# Antibody Fv variants against a ribosomal protein eL8/eL30/eS12/Gadd45 domain-containing protein

The target was a eukaryotic ribosomal protein eL8/eL30/eS12/Gadd45 domain-containing protein.

Target sequence: MRSGKVALGLKQTVKNLRANKAKMIIIASNTPALTKSEIEYYSMLAKTPVHHFAGSNNDLGTACGKYFRVSVLAVLDAGDSDILRSTAE

Starting Fv, with heavy (H:) and light (L:) chains each numbered sequentially: VH: EVQLVQSGAEVKKPGSSVKVSCKASGYSFRYSIFSWVRQAPGQGLEWMGEIFLILDTLYYAQKFQGRVTITADESTSTAYMELSSLRSEDTAVYYCAREPLGLSVPFAYWGQGTLVTVSS VL: NFMLTQPHSVSESPGKTVTISCTRSSGDIGSKEVQWYQQRPGSAPTTVIYKNNKRPSGVPDRFSGSIDSSSNSASLTISGLKTEDEADYYCQSYDSSLKSFVFGGGTKLTVL

Co-folded model of the target and the binder:
Amino acid sequence: MRSGKVALGLKQTVKNLRANKAKMIIIASNTPALTKSEIEYYSMLAKTPVHHFAGSNNDLGTACGKYFRVSVLAVLDAGDSDILRSTAE
Amino acid sequence: EVQLVQSGAEVKKPGSSVKVSCKASGYSFRYSIFSWVRQAPGQGLEWMGEIFLILDTLYYAQKFQGRVTITADESTSTAYMELSSLRSEDTAVYYCAREPLGLSVPFAYWGQGTLVTVSS
Amino acid sequence: NFMLTQPHSVSESPGKTVTISCTRSSGDIGSKEVQWYQQRPGSAPTTVIYKNNKRPSGVPDRFSGSIDSSSNSASLTISGLKTEDEADYYCQSYDSSLKSFVFGGGTKLTVL
């Protein structure tokens, strides 16, 4: 098990961004433009890095071990502080 | 400083396996995607697969499915690629490449390459 | 599943402009981001363009990228050619049906 926790879906991602609990956001490639813009806006305000996943929401859901599609997720706990230093560029 | 340092050149016989290592420095190791790309002499670049560490997910090119194994060891910050059932056409330079999460630049950093020669 | 086709070679004089094409065989070129890599002899590739038209830090602004939906192609344009630009150039995209990255066949640029 990875040491980090994730929150799946748009609602949970926005909630955790607004609470400044998200350490990184991962967005699937086929995320609708309006949804992508909304997430990028909240991520900019929270100064949270965003990774654009090359696969679809089906692929991201499978990668998370789920039977459903995941368009966006928030990484809540990186397991150490290095991710923030490493992605700050 | 971001570096990817690969293991040295290898000469292999047909039917054997090779395991190439890629030691990474800079950025958090776990928050990266590591890919493997090969280049046969005088030929173009060919993607073999990747490991997306934070999601614990592997993707392999269909051509190599069943012969390639990509792994990583977080304790040594090292990614590995193993290719089995080697044939003469597997003679190539094997590169590792890294995308630190958040940069969103695919194949942002490349190792120096590892020449694998398969000869009888 | 698609292929990316590049001209085998192109040549042009120092100071001039060259354009290298990358044509997608099926599906829309604009549906996925295109990257471009430079590979000098004996060296690993390096990124010169990502996300269709963006330059990494350190890449001169004489390198530019574009997408043309009508010809279903991407282009790398290098203006003010220098002899140091002589290299192999590869385009790259992503194939969702195969869940794989795809590279073009490569183009050898000769600066005469």
């Amino acid at each position: 098990m990875r040491s980090g926790k994730v929150a799946l879906g748009l609602k949970q991602t926005v909630k955790n961004l607004r609470a400044n609990k998200a350490k990184m956001i991962i967005i699937a490639s086929n995320t609708p433009a309006l949804t992508k813009s909304e997430i990028e806006y909240y991520s900019m305000l929270a100064k949270t890095p965003v990774h654009h996943f090359a696969g679809s929401n089906n692929d991201l859901g499978t990668a998370c071990g789920k039977y459903f599609r995941v368009s966006v997720l928030a990484v809540l706990d990186a397991g150490d502080s290095d991710i923030l230093r490493s992605t700050a560029e | 400083e971001v570096q990817l340092v690969q293991s040295g050149a290898e000469v292999k016989k047909p039917g054997s396996s090779v395991k190439v290592s890629c030691k990474a420095s800079g950025y958090s190791f776990r928050y990266s995607i590591f890919s493997w790309v090969r280049q046969a002499p005088g030929q173009g670049l060919e993607w073999m697969g990747e490991i997306f560490l934070i999601l614990d997910t592997l993707y392999y090119a269909q051509k190599f499915q069943g012969r390639v194994t990509i792994t990583a060891d977080e304790s040594t910050s090292t990614a590995y690629m193993e290719l089995s059932s080697l044939r003469s056409e597997d003679t190539a330079v094997y590169y590792c490449a890294r995308e630190p999460l958040g940069l969103s630049v695919p194949f942002a950093y490349w190792g120096q390459g590892t020449l694998v020669t398969v000869s009888s | 599943n698609f292929m990316l086709t590049q001209p085998h070679s192109v040549s042009e004089s120092p100071g001039k402009t060259v354009t290298i094409s990358c044509t997608r065989s099926s599906g829309d070129i604009g549906s996925k981001e295109v990257q471009w890599y430079q590979q000098r002899p004996g060296s690993a590739p390096t990124t010169v363009i990502y996300k269709n038209n963006k330059r990494p830090s350190g890449v001169p602004d004489r390198f530019s990228g574009s997408i043309d939906s009508s010809s279903n192609s991407a282009s790398l344009t290098i203006s003010g050619l220098k002899t140091e630009d002589e290299a192999d150039y590869y385009c790259q995209s992503y194939d969702s049906s195969l869940k794989s990255f795809v590279f073009g066949g490569g183009t050898k640029l000769t600066v005469l």

All structures, and every verdict on whether a mutation strengthened, weakened or maintained binding, were computed rather than measured.

## Trial 1: leucine in place of H:Ile54, serine in place of H:Gly102

In the starting design, the first reference, H:Ile54 of CDR-H2 grazed target Ile26, and H:Gly102 of CDR-H3 lay lightly against target Met24, Pro49, Val50 and His51. Computed binding went down. The variant could not be placed reliably, so its contacts offered no explanation.

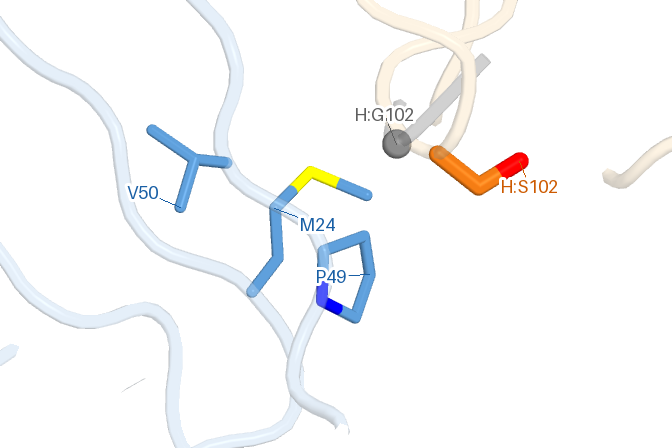
Serine (orange) in place of H:Gly102 (gray), with target Met24, Pro49 and Val50 (blue). The close-ups each come from a single predicted structure, whose polar contacts are dashed; the discussion ignores those that don't recur across predictions.

## Trial 2: leucine in place of H:Tyr27 and H:Ile54, isoleucine in place of H:Phe52

H:Phe52 in CDR-H2 rested against target Ile26, His51 and Phe53. H:Ile54 brushed target Ile26, and H:Tyr27 in CDR-H1 brushed target Ser86 and Thr87. By the model, this variant was less likely to bind. Its pose was uncertain, and lost aromatic packing was a plausible but unisolated cause.

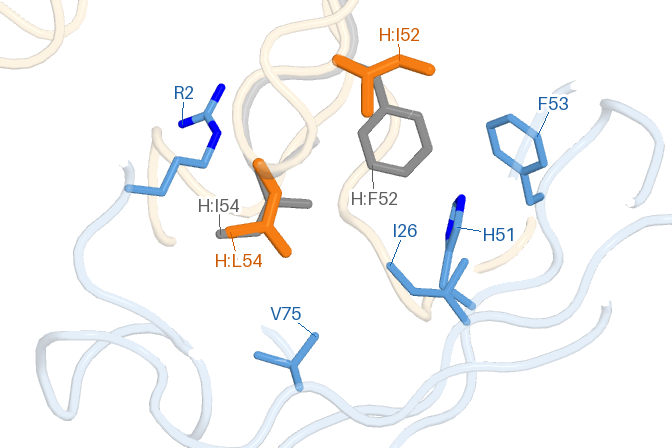
Leucine in place of H:Ile54 and isoleucine in place of H:Phe52, overlaid on the reference pose near target Ile26, His51 and Phe53.

## Trial 3: serine in place of H:Thr57, tryptophan in place of H:Tyr59

In CDR-H2, H:Thr57 sat against target Ala63, while H:Tyr59 only skimmed target Phe53, Asp59 and Ala63. The modelled interface improved, and this variant became the reference.

H:Ser57 kept its contact, and H:Trp59 packed against target Phe53 and Ala63, its larger ring probably covering nonpolar surface that tyrosine had hardly reached. H:Asp56 also met target Arg2, while H:Phe52 left target His51.

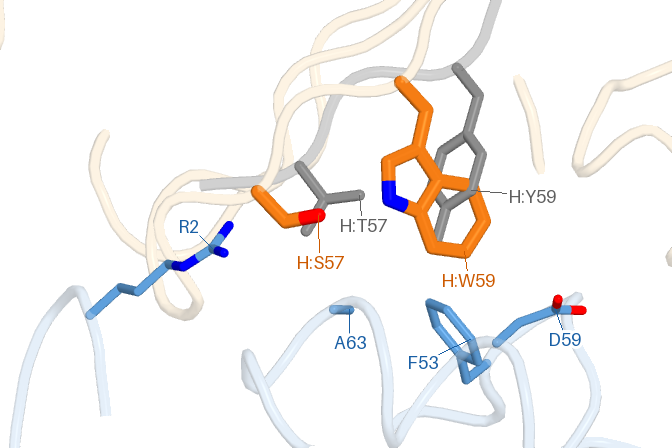
Tryptophan in place of H:Tyr59 and serine in place of H:Thr57, with target Phe53, Asp59 and Ala63.

## Trial 4: asparagine in place of H:Asp56, arginine in place of H:Glu99

H:Asp56 lay against target Arg2, and H:Glu99 in CDR-H3 against target His51. The mutations were expected to reduce affinity greatly. No dependable pose emerged, but removing two acids and adding a long cation may have suited these arginine and histidine neighbours poorly.

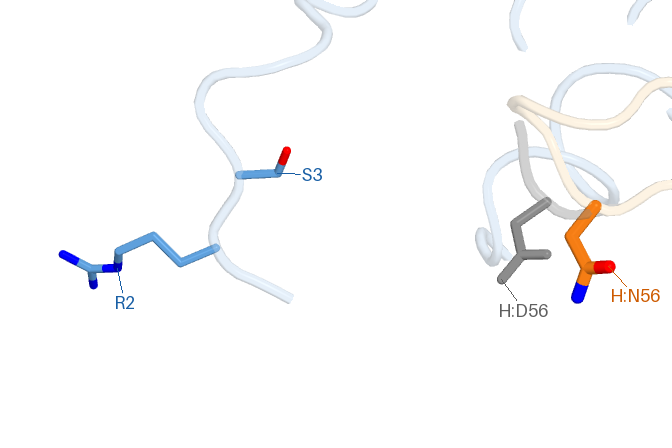
Asparagine in place of H:Asp56, with target Arg2 and Ser3.

## Trial 5: serine in place of H:Phe52, lysine in place of H:Gly102

H:Phe52 covered target Ile26 and Phe53, and H:Gly102 just reached target Met24, Val50 and His51. The modelled interface deteriorated.

H:Ser52 held no stable contact, and H:Lys102 merely grazed target Met24, Pro49 and Val50. Lost hydrophobic packing may have outweighed a new hydrogen bond from the H:Leu101 backbone to target His51, although lysine could have shared the blame.

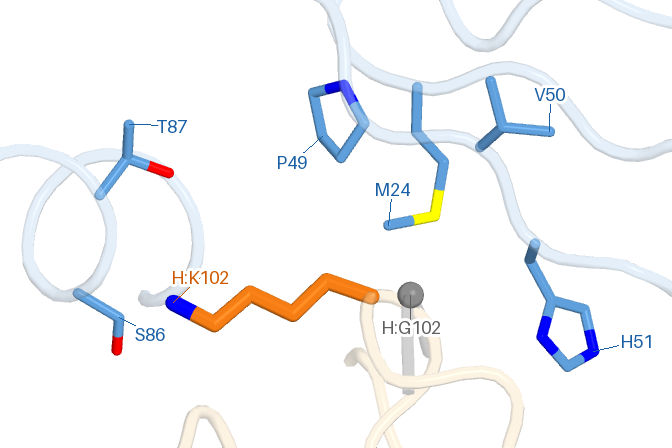
Lysine in place of H:Gly102, with target Met24, Pro49, Val50 and His51.

## Trial 6: tyrosine in place of H:Asp56 and H:Trp59, asparagine in place of L:Ser57

H:Asp56 contacted target Arg2, and H:Trp59 contacted target Phe53 and Ala63. L:Ser57 in CDR-L2 had no consistent partner. Computed binding fell.

The pose shifted, with H:Tyr56 against target Arg2 and Ser3, and H:Tyr59 only brushing target Asp59, Thr62 and Ala63. This fitted a preference for tryptophan without proving it.

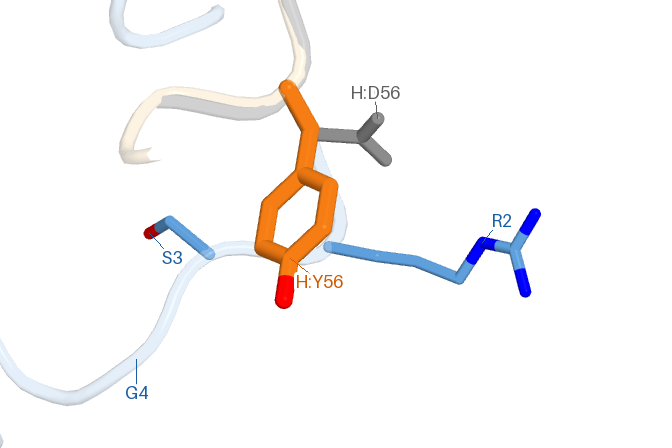
Tyrosine in place of H:Asp56, with target Arg2, Ser3 and Gly4.

## Trial 7: glycine in place of H:Pro100, phenylalanine in place of H:Ser104

In CDR-H3, H:Pro100 made no lasting target contact, whereas H:Ser104 touched target His52 and hydrogen-bonded to its backbone. The model rated the variant far less likely to bind and gave no trustworthy pose. Phenylalanine has no hydrogen-bonding group on its side chain and may have crowded the site, while glycine may have loosened the loop.

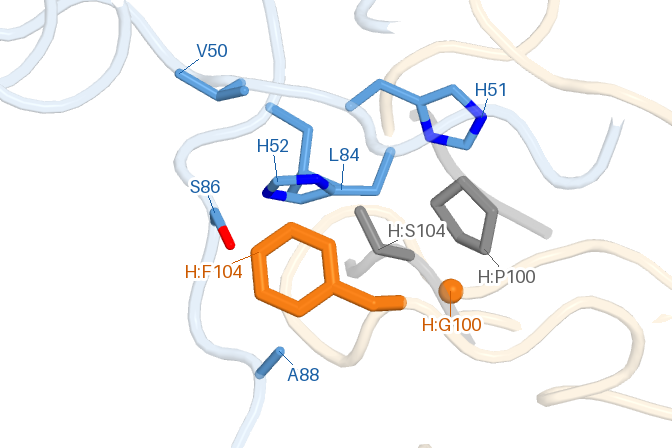
Phenylalanine in place of H:Ser104 and glycine in place of H:Pro100, overlaid on the reference pose near target Val50, His51 and His52.

## Trial 8: aspartate in place of H:Ser104, arginine in place of L:Lys51, tyrosine in place of L:Phe101

H:Ser104 bonded to the backbone of target His52, a residue that L:Lys51 in CDR-L2 grazed. L:Phe101 in CDR-L3 rested on target Ala54. Together the mutations were expected to enhance affinity, and all three entered the reference.

H:Asp104 kept the backbone bond and also hydrogen-bonded to the side chain of target His52, a possible source of the gain. L:Arg51 had no steady partner, and L:Tyr101 only skimmed target Ala54. H:Phe52 regained target His51 as H:Glu99 lost it. No mutation could be credited alone.

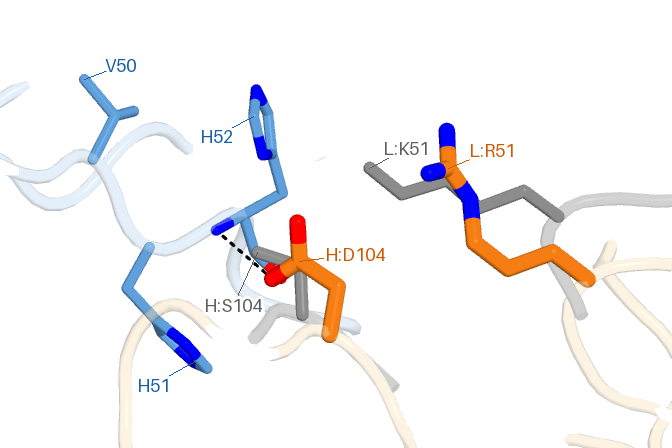
Aspartate in place of H:Ser104 and arginine in place of L:Lys51, with target Val50, His51 and His52.

## Trial 9: isoleucine in place of H:Ser28, serine in place of H:Arg30, asparagine in place of H:Leu101

In CDR-H1, H:Ser28 brushed target Ile83, and H:Arg30 hydrogen-bonded to target Ser3 and the Ala78 backbone. H:Leu101 lay against target Met24 and His51. Computed binding dropped sharply.

Both mutated CDR-H1 positions disengaged, H:Asn101 retained only target Met24, and the H:Gly102 backbone lost its bond to target His51. A polar amide probably substituted poorly for leucine's hydrophobic packing.

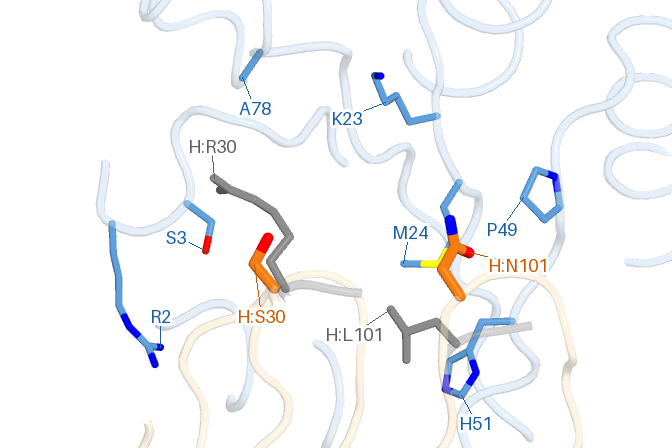
Serine in place of H:Arg30 and asparagine in place of H:Leu101, with target Ser3, Met24, His51 and Ala78.

## Trial 10: serine in place of H:Arg30 and H:Asp104, threonine in place of H:Ser57

H:Arg30 bonded to target Ser3 and Ala78, H:Asp104 bonded to target His52, and H:Ser57 touched target Ala63. The combination was expected to reduce affinity.

H:Ser30 only grazed target Asp80, and H:Ser104 kept the bond to the backbone of target His52 but not to its side chain. H:Thr57 gained a bond to the target Ala63 backbone, yet H:Ile54 and H:Leu55 lost their packing on target Val75 and Ile26, suggesting a less snug CDR-H2.

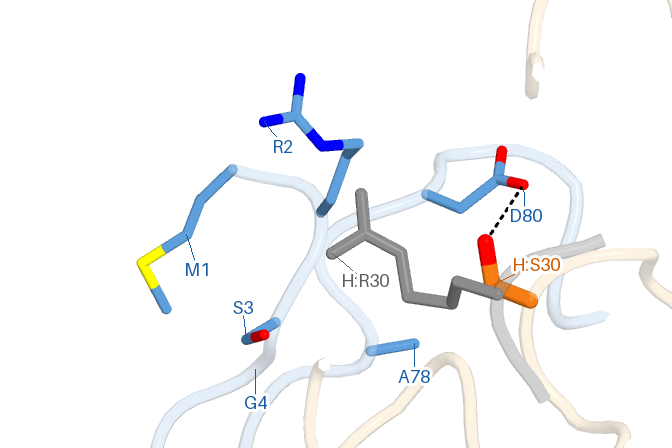
Serine in place of H:Arg30, with target Ser3, Ala78 and Asp80.

## Trial 11: isoleucine in place of H:Gly102, glycine in place of H:Asp104, threonine in place of L:Tyr94

The H:Gly102 backbone bonded to target His51, H:Asp104 held target His52, and L:Tyr94 in CDR-L3 covered target Ala54. The modelled interface worsened.

In a shifted pose, H:Ile102 met target Leu84, H:Gly104 scarcely reached target His51, and L:Thr94 disengaged. L:Lys99 lost its salt bridge to target Asp59. Added bulk and lost anchors could each have displaced the Fv.

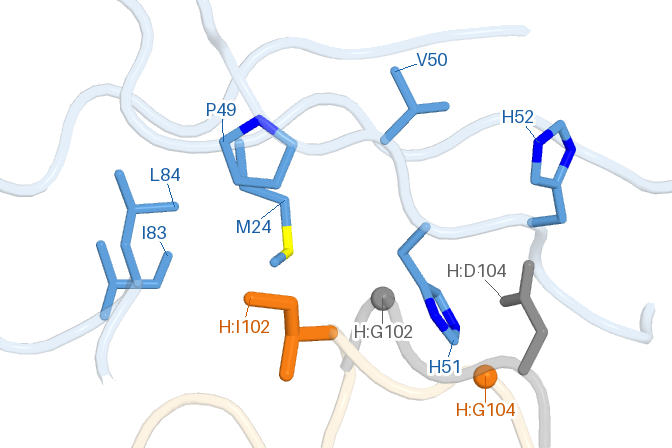
Isoleucine in place of H:Gly102 and glycine in place of H:Asp104, with target His51, His52 and Leu84.

## Trial 12: serine in place of H:Arg30 and H:Asp104

H:Arg30 hydrogen-bonded to target Ser3 and Ala78, and H:Asp104 to target His52. Computed binding was essentially unchanged, and the reference stayed.

H:Ser30 had no stable partner, while H:Ser104 kept the backbone bond to target His52. Neither the arginine nor aspartate's extra bond therefore seemed essential. Trial 10 differed only by carrying H:Thr57, which pointed to serine as the better residue there in this background.

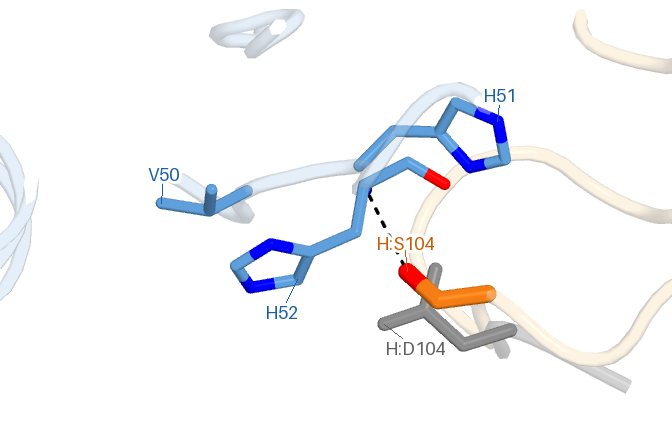
Serine in place of H:Asp104, with target Val50, His51 and His52.

## Trial 13: lysine in place of H:Phe52, arginine in place of L:Lys99

H:Phe52 packed against target Ile26, His51 and Phe53, and L:Lys99 in CDR-L3 formed a salt bridge with target Asp59. Binding became far less likely, by the model, and no reliable pose was found. Since arginine preserved the light-chain charge, lysine on a largely hydrophobic patch was the likelier cause.

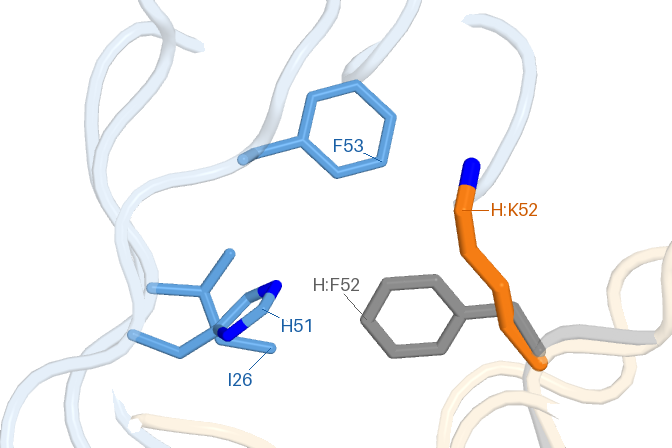
Lysine in place of H:Phe52, overlaid on the reference pose near target Ile26, His51 and Phe53.

## Trial 14: alanine in place of H:Gly102, lysine in place of L:Arg51

H:Gly102 bonded through its backbone to target His51, and L:Arg51 made no persistent contact. Computed binding went up, making this variant the reference.

H:Ala102 packed against target Pro49, while the restored L:Lys51 just brushed target His52. H:Asp104 gained a hydrogen bond to target His51, and L:Tyr94 regained target Gly55. A methyl group probably filled a small space, although alanine was not tested alone.

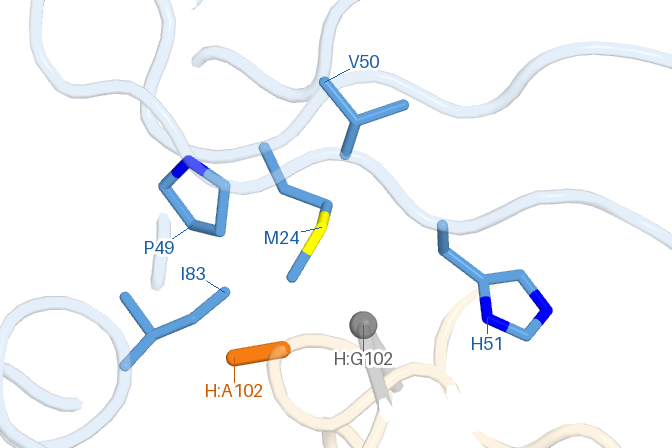
Alanine in place of H:Gly102, with target Met24, Pro49, Val50 and His51.

## Trial 15: leucine in place of H:Tyr27, tyrosine in place of H:Ser28, serine in place of H:Arg30

Of these CDR-H1 residues, only H:Arg30 steadily engaged the target, through the Ser3 backbone. The modelled interface deteriorated severely.

The Fv adopted a different pose, with H:Leu27 on target Thr62, H:Tyr28 on target Phe53, Asp59 and Ala63, and H:Ser30 unengaged. The new tyrosine may have competed for the surface that CDR-H2 had occupied.

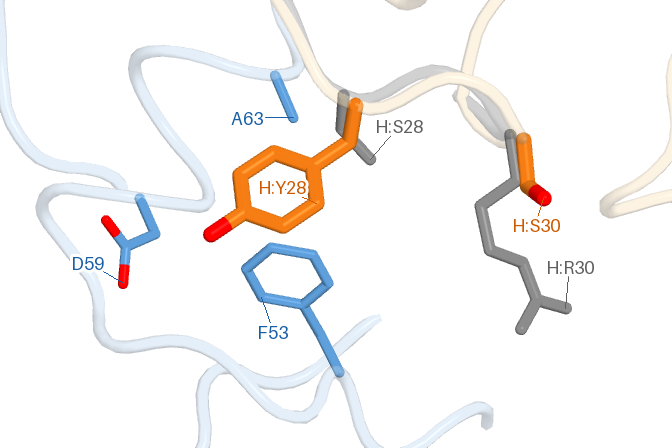
Tyrosine in place of H:Ser28 and serine in place of H:Arg30, with the reference overlaid on the new pose near target Phe53, Asp59 and Ala63.

## Trial 16: histidine in place of H:Arg30, tryptophan in place of H:Leu101

H:Arg30 bonded to the target Ser3 backbone, and H:Leu101 sat against target Met24 and His51. A large reduction in affinity was expected. The pose was unresolved, but since losing the arginine had been tolerated in trial 12, tryptophan's bulk was the stronger suspect.

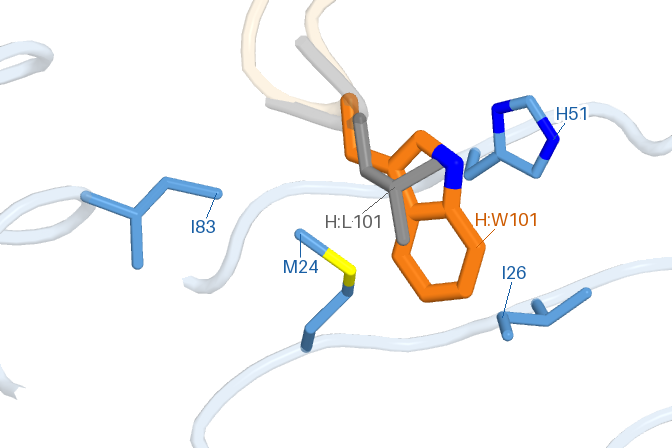
Tryptophan in place of H:Leu101, with target Met24, Ile26 and His51.

## The resulting design and what the predictions favored

The trial 14 variant ranked best overall, with a confidently modelled interface and computed binding far above the start. It carried serine in place of H:Thr57, tryptophan in place of H:Tyr59, alanine in place of H:Gly102, aspartate in place of H:Ser104 and tyrosine in place of L:Phe101.

Its sequence: VH: EVQLVQSGAEVKKPGSSVKVSCKASGYSFRYSIFSWVRQAPGQGLEWMGEIFLILDSLWYAQKFQGRVTITADESTSTAYMELSSLRSEDTAVYYCAREPLALDVPFAYWGQGTLVTVSS VL: NFMLTQPHSVSESPGKTVTISCTRSSGDIGSKEVQWYQQRPGSAPTTVIYKNNKRPSGVPDRFSGSIDSSSNSASLTISGLKTEDEADYYCQSYDSSLKSYVFGGGTKLTVL

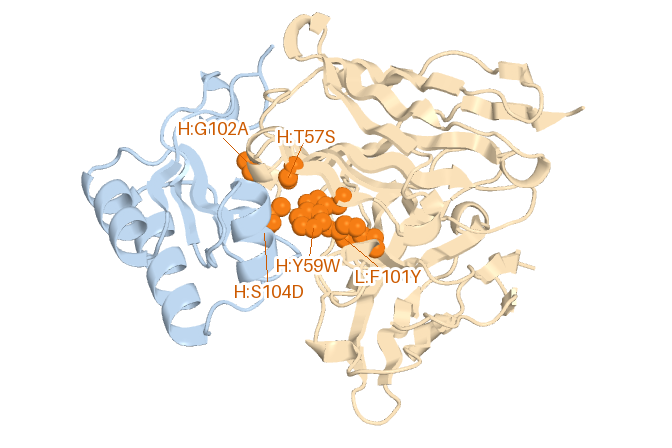
The whole complex, with the target pale blue, the binder pale orange and side chains that differ from the start as orange spheres.

The predictions favored hydrophobic cover over target Met24, Ile26, His51 and Phe53, supplied by aromatic H:Phe52 and medium-sized, aliphatic H:Leu101. Beside these, they preferred small H:Ala102 against target Pro49 and a short hydrogen-bonding residue, H:Asp104 or serine, at target His52. Along the target helix bearing Asp59 and Ala63, they favored compact H:Ser57 and broad H:Trp59. The best design also kept the L:Lys99 salt bridge to target Asp59, L:Tyr94 over target Ala54 and Gly55, and the L:Lys32 hydrogen bond to target Ser29.

The predictions disfavored variants that removed the H:Phe52 ring, made H:Leu101 polar or bulky, put serine or large residues in place of H:Gly102, or gave up the backbone bond to target His52. The same held for replacing both H:Asp56 and H:Glu99 with nonacidic residues, and for bulk in place of H:Ser28. Because mutations came in groups, these single-position preferences remained inferences.